Mutating a helical minibinder against an HhH-GPD domain-containing protein

A tryptophan on a surface loop marked this site on the target, an HhH-GPD domain-containing protein. Nearby lay a loop bearing a leucine, and farther along came a helical stretch rich in charged side chains. The starting binder had 73 residues and laid two helices across this surface.

Target sequence: MNSTQLKIKDVIDPYMAKTSGLEKFCDRCLRTERWSGNVVLMIVDAAFDSIGLNYFTAIVPKVIKFEEKFVENGRVKNLKDLSDLSHQRVRSMWGNERSWKVAQSVASYLHDLGERENLSDKKAFRFWASNSSLENWKENPIGEIKGVGLTTYQYLRMMGGIDTAMPDKIVRRVIEEILDKADVNMPTKGDLELIRTIDRMAEISRYRPIEICWMAWLVQSEGGRIRMEKYRDVLGRI

Starting binder sequence: EKTKKEKLEQLIKDYNSDYKDLVELLEKALKRAEKENPGNKEKLKEIVKDFRKDAKELKQTYTEMYEEVLKEN

In silico complex, binder last:
Amino acid sequence: MNSTQLKIKDVIDPYMAKTSGLEKFCDRCLRTERWSGNVVLMIVDAAFDSIGLNYFTAIVPKVIKFEEKFVENGRVKNLKDLSDLSHQRVRSMWGNERSWKVAQSVASYLHDLGERENLSDKKAFRFWASNSSLENWKENPIGEIKGVGLTTYQYLRMMGGIDTAMPDKIVRRVIEEILDKADVNMPTKGDLELIRTIDRMAEISRYRPIEICWMAWLVQSEGGRIRMEKYRDVLGRI
Amino acid sequence: EKTKKEKLEQLIKDYNSDYKDLVELLEKALKRAEKENPGNKEKLKEIVKDFRKDAKELKQTYTEMYEEVLKEN
């Protein structure tokens, strides 16, 4: 390992140490086992997260409310049910029409794909992800959905089993901080550049890109240890 | 199709619901901290400080959404 590689690894290691349970969480994500393997909840999670609310304090509670109101009672059992759910029925839970449209459009596409390929919802989601690409994301049927930007697209790919990163504002900020502390200059300005930089950092430090990405979210939430304790009841589920 | 008034009313309802959720998270965190770290006032202060930051961010996000609706024709 050369001097630059040692600097990056030395700076990243303390960040990773702050995020207990990160490796197991990332394993669950790559196996499409977030939310106990419930693909409906994974799609709702990604769709609700697209509007910029805090993931742990706002999005997770909403996904849990969705589960309680629609999944536990059997009203939404699969992606077809999600795609068919009337907007009026969900409005009392949350009135964000854009997020519901994203959830239902993604669900509709994956259901149709599953019908064409004779796959379950989970297998259809993983099949879509395994055949998706970063470079052509705007031409991907899910990437074309109004309200799905590159960050949401990559988040869906991660939950579908792709070891990658998303280029959101929090991730960019933490990556820039790490590079500055390491006295290393790599491109972070563009979204694709940031994802490629994270790939390079993962190779150097021997962490996975998804681990670096999620570490950034947990650390940027200020003292990841405190927030992890705060959300202990849901951490094994997400 | 929602009117501007209906959109603004829904945002207020959503904000109040989200704020209630945030308070519930705070209460759980404080209860756990007291159980696991009895008498550790610094831990409790950290949790309250974190809550205040989260509450400020929540209000800011909903304020921005509200202002965007006000700017619609």

All structures and outcomes described here were computed, not measured.

1. The first variant combined R32D and K53Y. Binder R32, in helix 1, had touched target R232, hydrogen-bonded to the E229 backbone and paired with D233, while binder K53, in helix 2, had a salt bridge to target E222. The variant's predicted affinity decreased sharply, so the starting sequence remained the working design. No reliable binding mode emerged. Lost charge pairing may have been responsible, but neither mutation was tested alone.

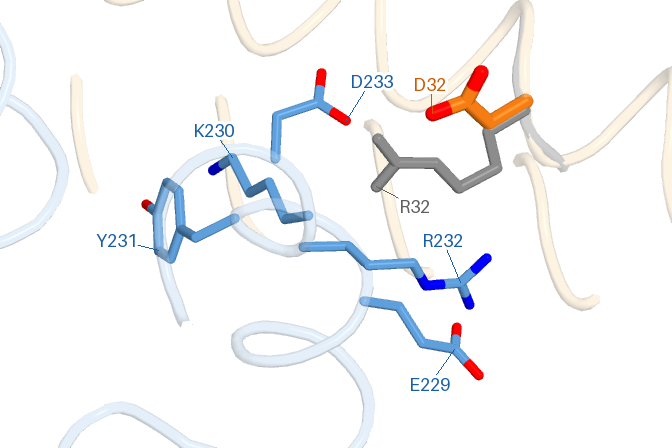
R32D is shown with the old side chain in gray, the new one in orange and target residues E229, R232 and D233 in blue. Only one of the repeated predictions is pictured each time, with dashes for its possible hydrogen bonds; the description keeps to bonds found in a majority of the models.

2. L25A shortened a helix 1 leucine that rested against target T57. The variant was predicted to be strongly affinity-lowering. The binder could not be placed with confidence, which suggested that the leucine's nonpolar bulk helped seat the helix.

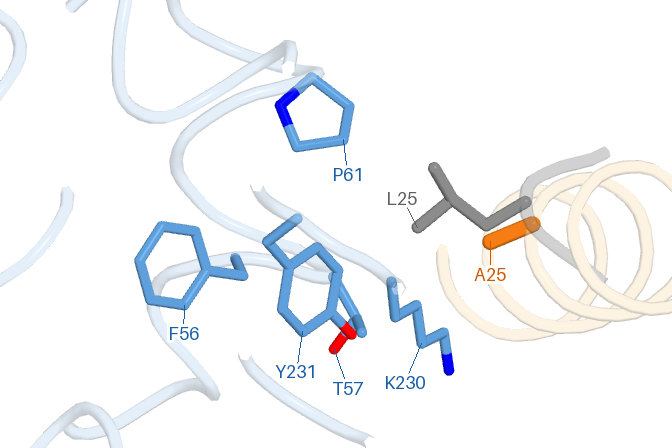
L25A is shown with target F56, T57, P61 and Y231.

3. A29E put an acid in place of a helix 1 alanine that had no consistent target contact. Given this mutation, the variant was expected to fall far short of the working design in binding. Its placement was uncertain, leaving no contacts to explain the loss.

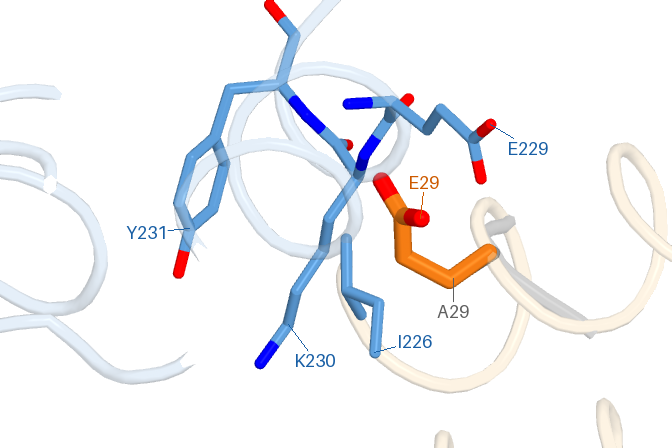
A29E is shown with target I226, E229, K230 and Y231.

4. Y62F removed the hydroxyl from a helix 2 tyrosine lying against target L53. Modelled affinity dropped steeply, and no dependable complex was found. Since the ring was retained, the hydroxyl probably mattered, although the starting contacts did not show why.

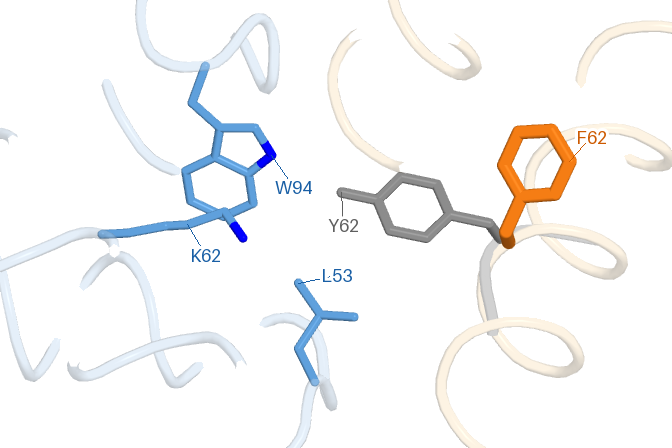
Y62F is shown with target L53, K62 and W94.

5. A29E returned alongside T61K, which replaced a helix 2 threonine touching target L53. This variant was predicted to be affinity-enhancing and became the working design. Binder E29 formed a salt bridge with target R225, and binder K61 kept the L53 contact, presumably through its long hydrocarbon stem. Binder R32 lost contact with target E229 and R232. Comparison with A29E alone indicated that T61K made the difference, at least with the glutamate present.

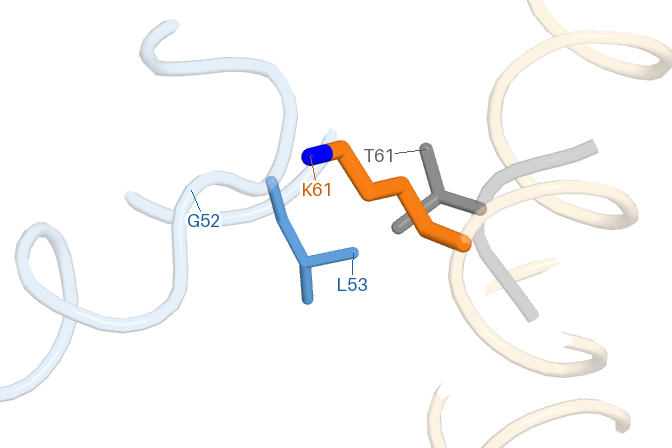
T61K is shown with target G52 and L53.

6. M65F replaced a helix 2 methionine that only grazed target I51, L53 and N96. The variant was expected to bind much more weakly than the working design. The new ring met target I51, but binder K2 and D14 lost their packing against target R91 and W94, respectively. Fitting the rigid ring may have cost contacts elsewhere in this sequence.

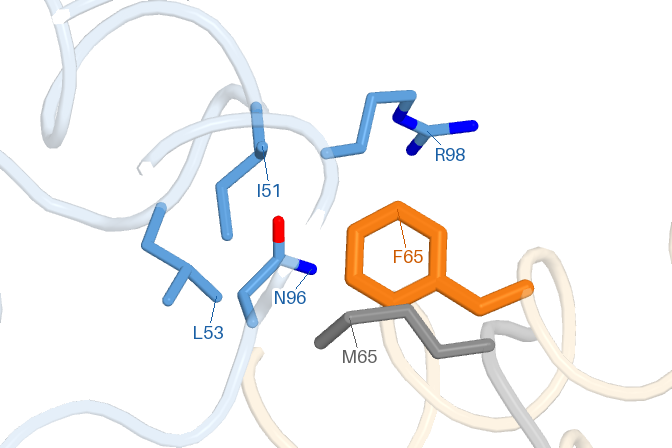
M65F is shown with target I51, L53 and N96.

7. K2M changed a lysine in the binder's N-terminal loop that lay against the similarly charged target R91. Computed affinity increased, and the mutation was carried forward. Methionine kept the R91 contact, plausibly without the repulsion. The binder also shifted, restoring its R32 contacts with target E229 and R232 and breaking its E29 bridge to target R225.

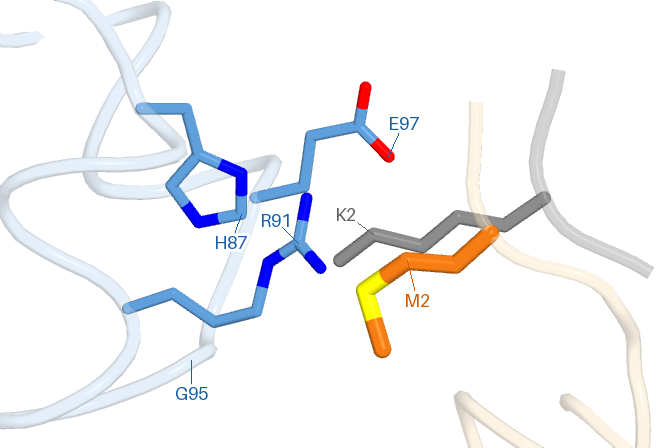
K2M is shown with target H87, R91 and G95.

8. L22F enlarged a helix 1 leucine in contact with target T57. The prediction classed this variant as strongly affinity-lowering. Phenylalanine still reached T57, but the binder moved, losing hydrogen bonds from its S17 to target K65 and from its R32 to target E229. The ring was probably too bulky for the original fit.

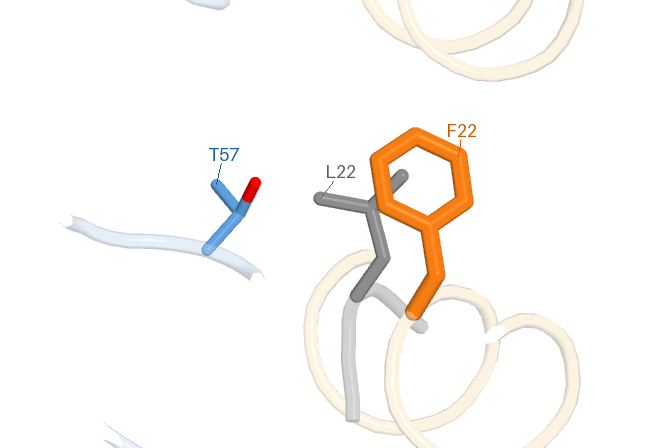
L22F is shown with target T57.

9. E27I exchanged a helix 1 glutamate, which had no lasting target contact, for a nonpolar residue. The variant was expected to roughly equal the working design in binding and was not kept. Isoleucine found no partner either, consistent with a position outside the interface.

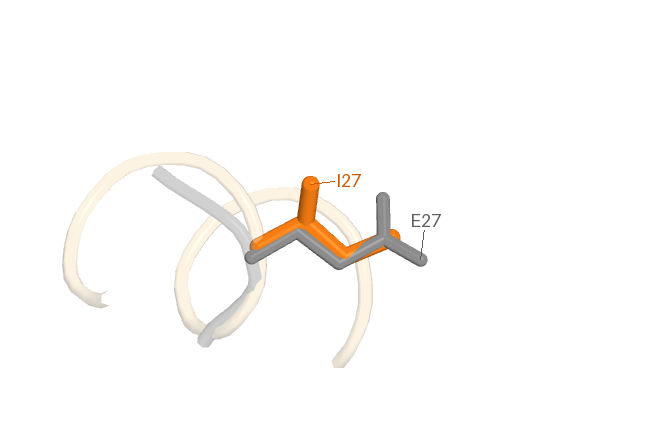
E27I is shown with no target residue close enough to draw.

10. D54Y replaced a helix 2 aspartate that formed a salt bridge with target K230. Predicted affinity decreased greatly. The tyrosine touched target T57 and hydrogen-bonded to E222 and K230, while binder R32 lost its hold on target E229 and R232. The new contacts apparently could not make up for the charge pair and the disturbance nearby.

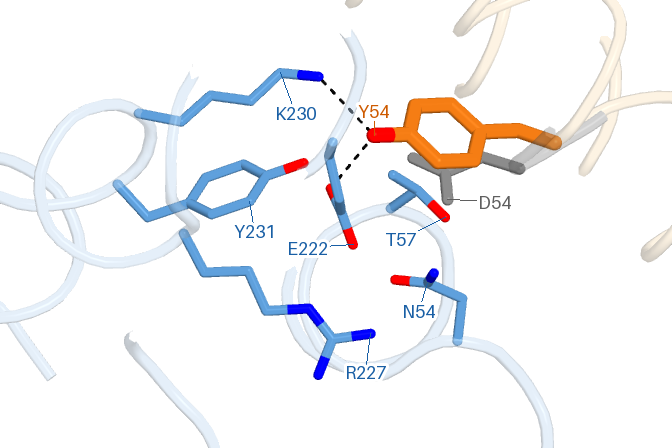
D54Y is shown with target T57, E222, R227 and K230.

11. D54Y was next paired with E29W, changing two binder acids that both contacted target K230. The variant was modelled as affinity-lowering. In a shifted complex, binder W29 lay against target T57 and K230, and binder Y54 against target T57 and E222. The loss was milder than with D54Y alone, so the tryptophan's packing may have partly compensated.

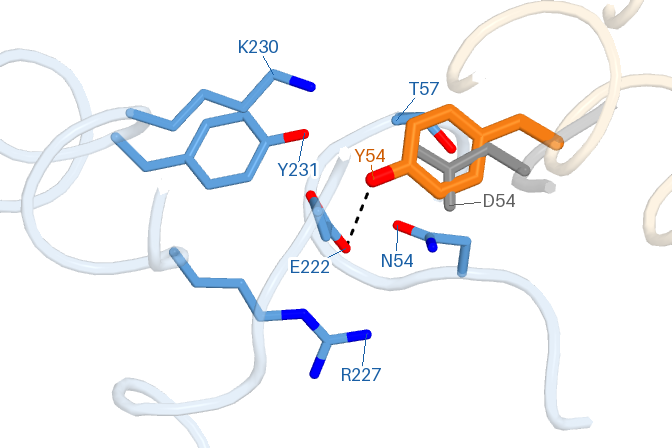
D54Y is shown in the double mutant with target T57, E222 and K230.

12. D14M, D18K and Y62Q came together. In helix 1, D14 had contacted target W94 and the G95 backbone, and binder D18 had paired with target K62. Binder Y62 had touched target L53 and by now hydrogen-bonded to W94. The variant was expected to bind far less well than the working design, and no clear arrangement emerged. A lysine facing target K62 could have been repelled, and the aromatic ring was gone, but the causes could not be separated.

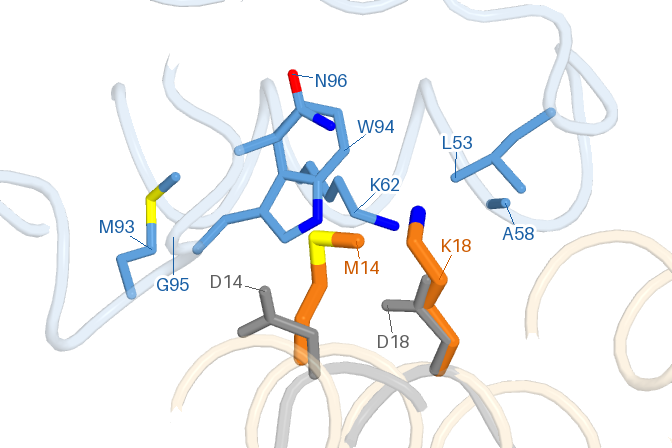
D14M and D18K are shown with target K62, W94 and G95.

13. R32Y and D50N removed two binder charges. R32 had contacted target E229, R232 and D233, while D50, in helix 2, had bridged to target R227 and K230. Computed affinity fell sharply. The binder sat differently, with its Y32 against target R98 and its N50 at target G95. Together, the lost charges had probably helped hold it on the target's charged stretch.

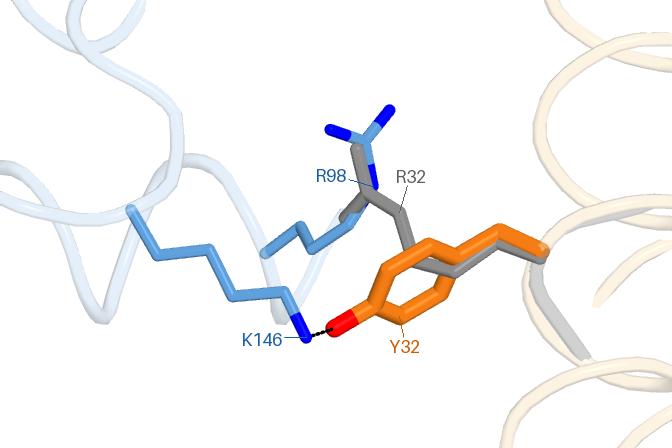
R32Y is shown with target R98 and K146.

14. K28Q, D54L and E57N were combined. Binder K28, in helix 1, had brushed target D233; in helix 2, D54 had paired with target K230, and binder E57 had grazed target N54. The variant was predicted to be strongly affinity-lowering and had no well-defined binding mode. Loss of the D54 salt bridge would fit the earlier results, though the other mutations may have contributed.

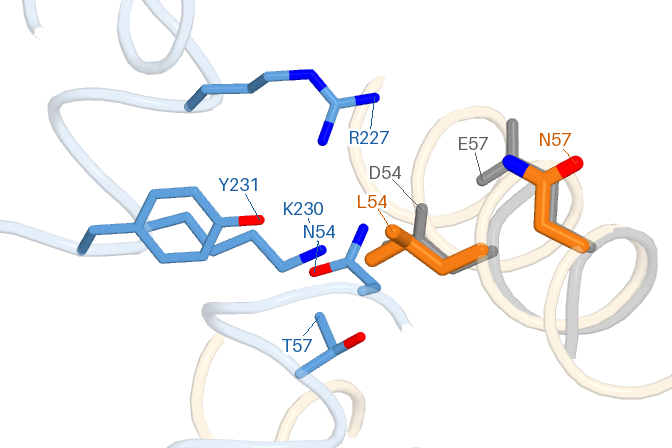
D54L and E57N are shown with target N54, T57, R227 and K230.

15. D14W, D18E and K28R altered helix 1, where D14 had met target W94 and G95, D18 had paired with target K62, and K28 had lightly touched target D233. The variant was expected to bind about as well as the working design and was not adopted. Binder W14 spread across target I51, L53, W94, G95 and N96, binder E18 kept the salt bridge, and binder R28 had no steady partner. A shift cost binder M2 its contact with target R91, so gains and losses may have cancelled.

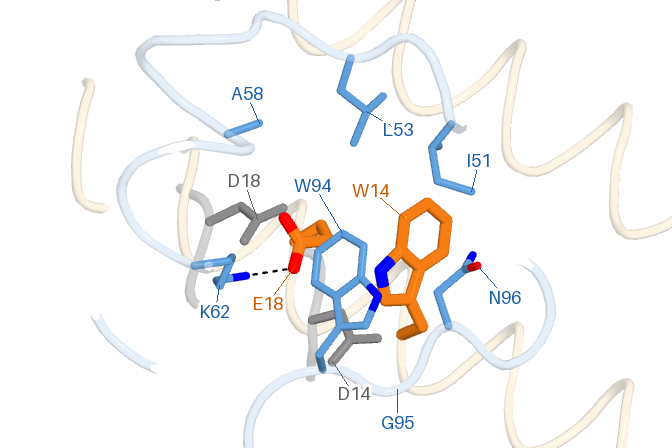
D14W and D18E are shown with target I51, L53, K62 and W94.

16. D18H, M65F and E68D were made together. Binder D18 had paired with target K62, binder M65 had skimmed target I51, L53 and N96, and E68, in helix 2, had no regular contact. Predicted affinity increased, making this the working design. Binder H18 nestled among target L53, A58, K62 and W94, while binder S17 and D21 took up polar contacts with K62. Binder F65 reached both target I51 and L53, and binder D68 stayed unengaged. Because M65F alone had fared badly, the gain seemed to depend on its companions, perhaps through histidine packing around the same leucine.

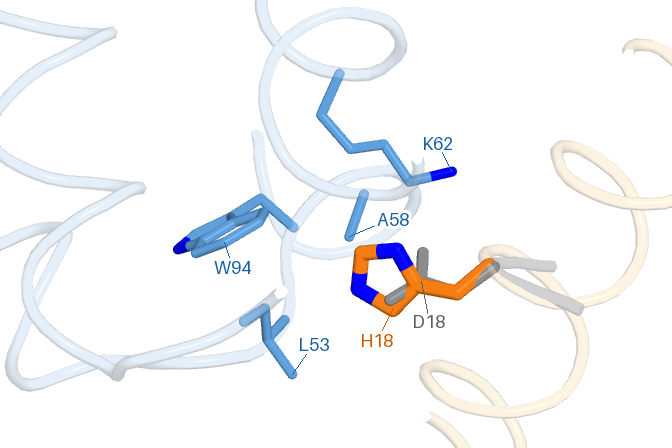
D18H is shown with target L53, A58, K62 and W94.

This last variant was the best overall. It carried K2M, D18H, A29E, T61K, M65F and E68D, had a confidently modelled interface, and was predicted to bind far better than the starting design.

Final binder sequence: EMTKKEKLEQLIKDYNSHYKDLVELLEKELKRAEKENPGNKEKLKEIVKDFRKDAKELKQKYTEFYEDVLKEN

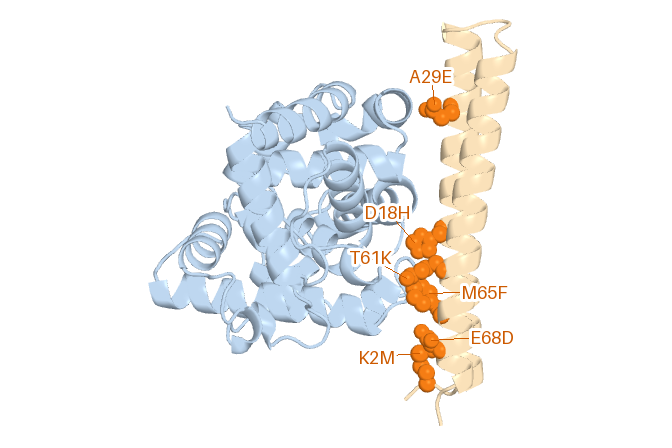
The final complex is shown with the target in pale blue, the binder in pale orange and the mutated side chains as orange spheres.

The predictions favored a binder that packed around target I51, L53 and W94, using a long lysine at position 61, tyrosine at 62, and histidine at 18 together with phenylalanine at 65. Small polar residues at binder positions 17 and 21 engaged target K62, and neutral methionine was preferred to lysine at position 2, near target R91. Leucines at 22 and 25 suited the middle of the interface. At the charged end, the predictions favored acids at binder positions 50 and 54, facing target R227 and K230, and arginine at 32, facing target D233, although positions 32 and 50 were only mutated in combinations.

The changes to avoid were enlarging binder L22, shrinking L25, removing the Y62 hydroxyl and giving up those charge pairs. A29E and M65F were also disfavored singly, yet both appeared in improved combinations, so each had to be judged in the sequence around it.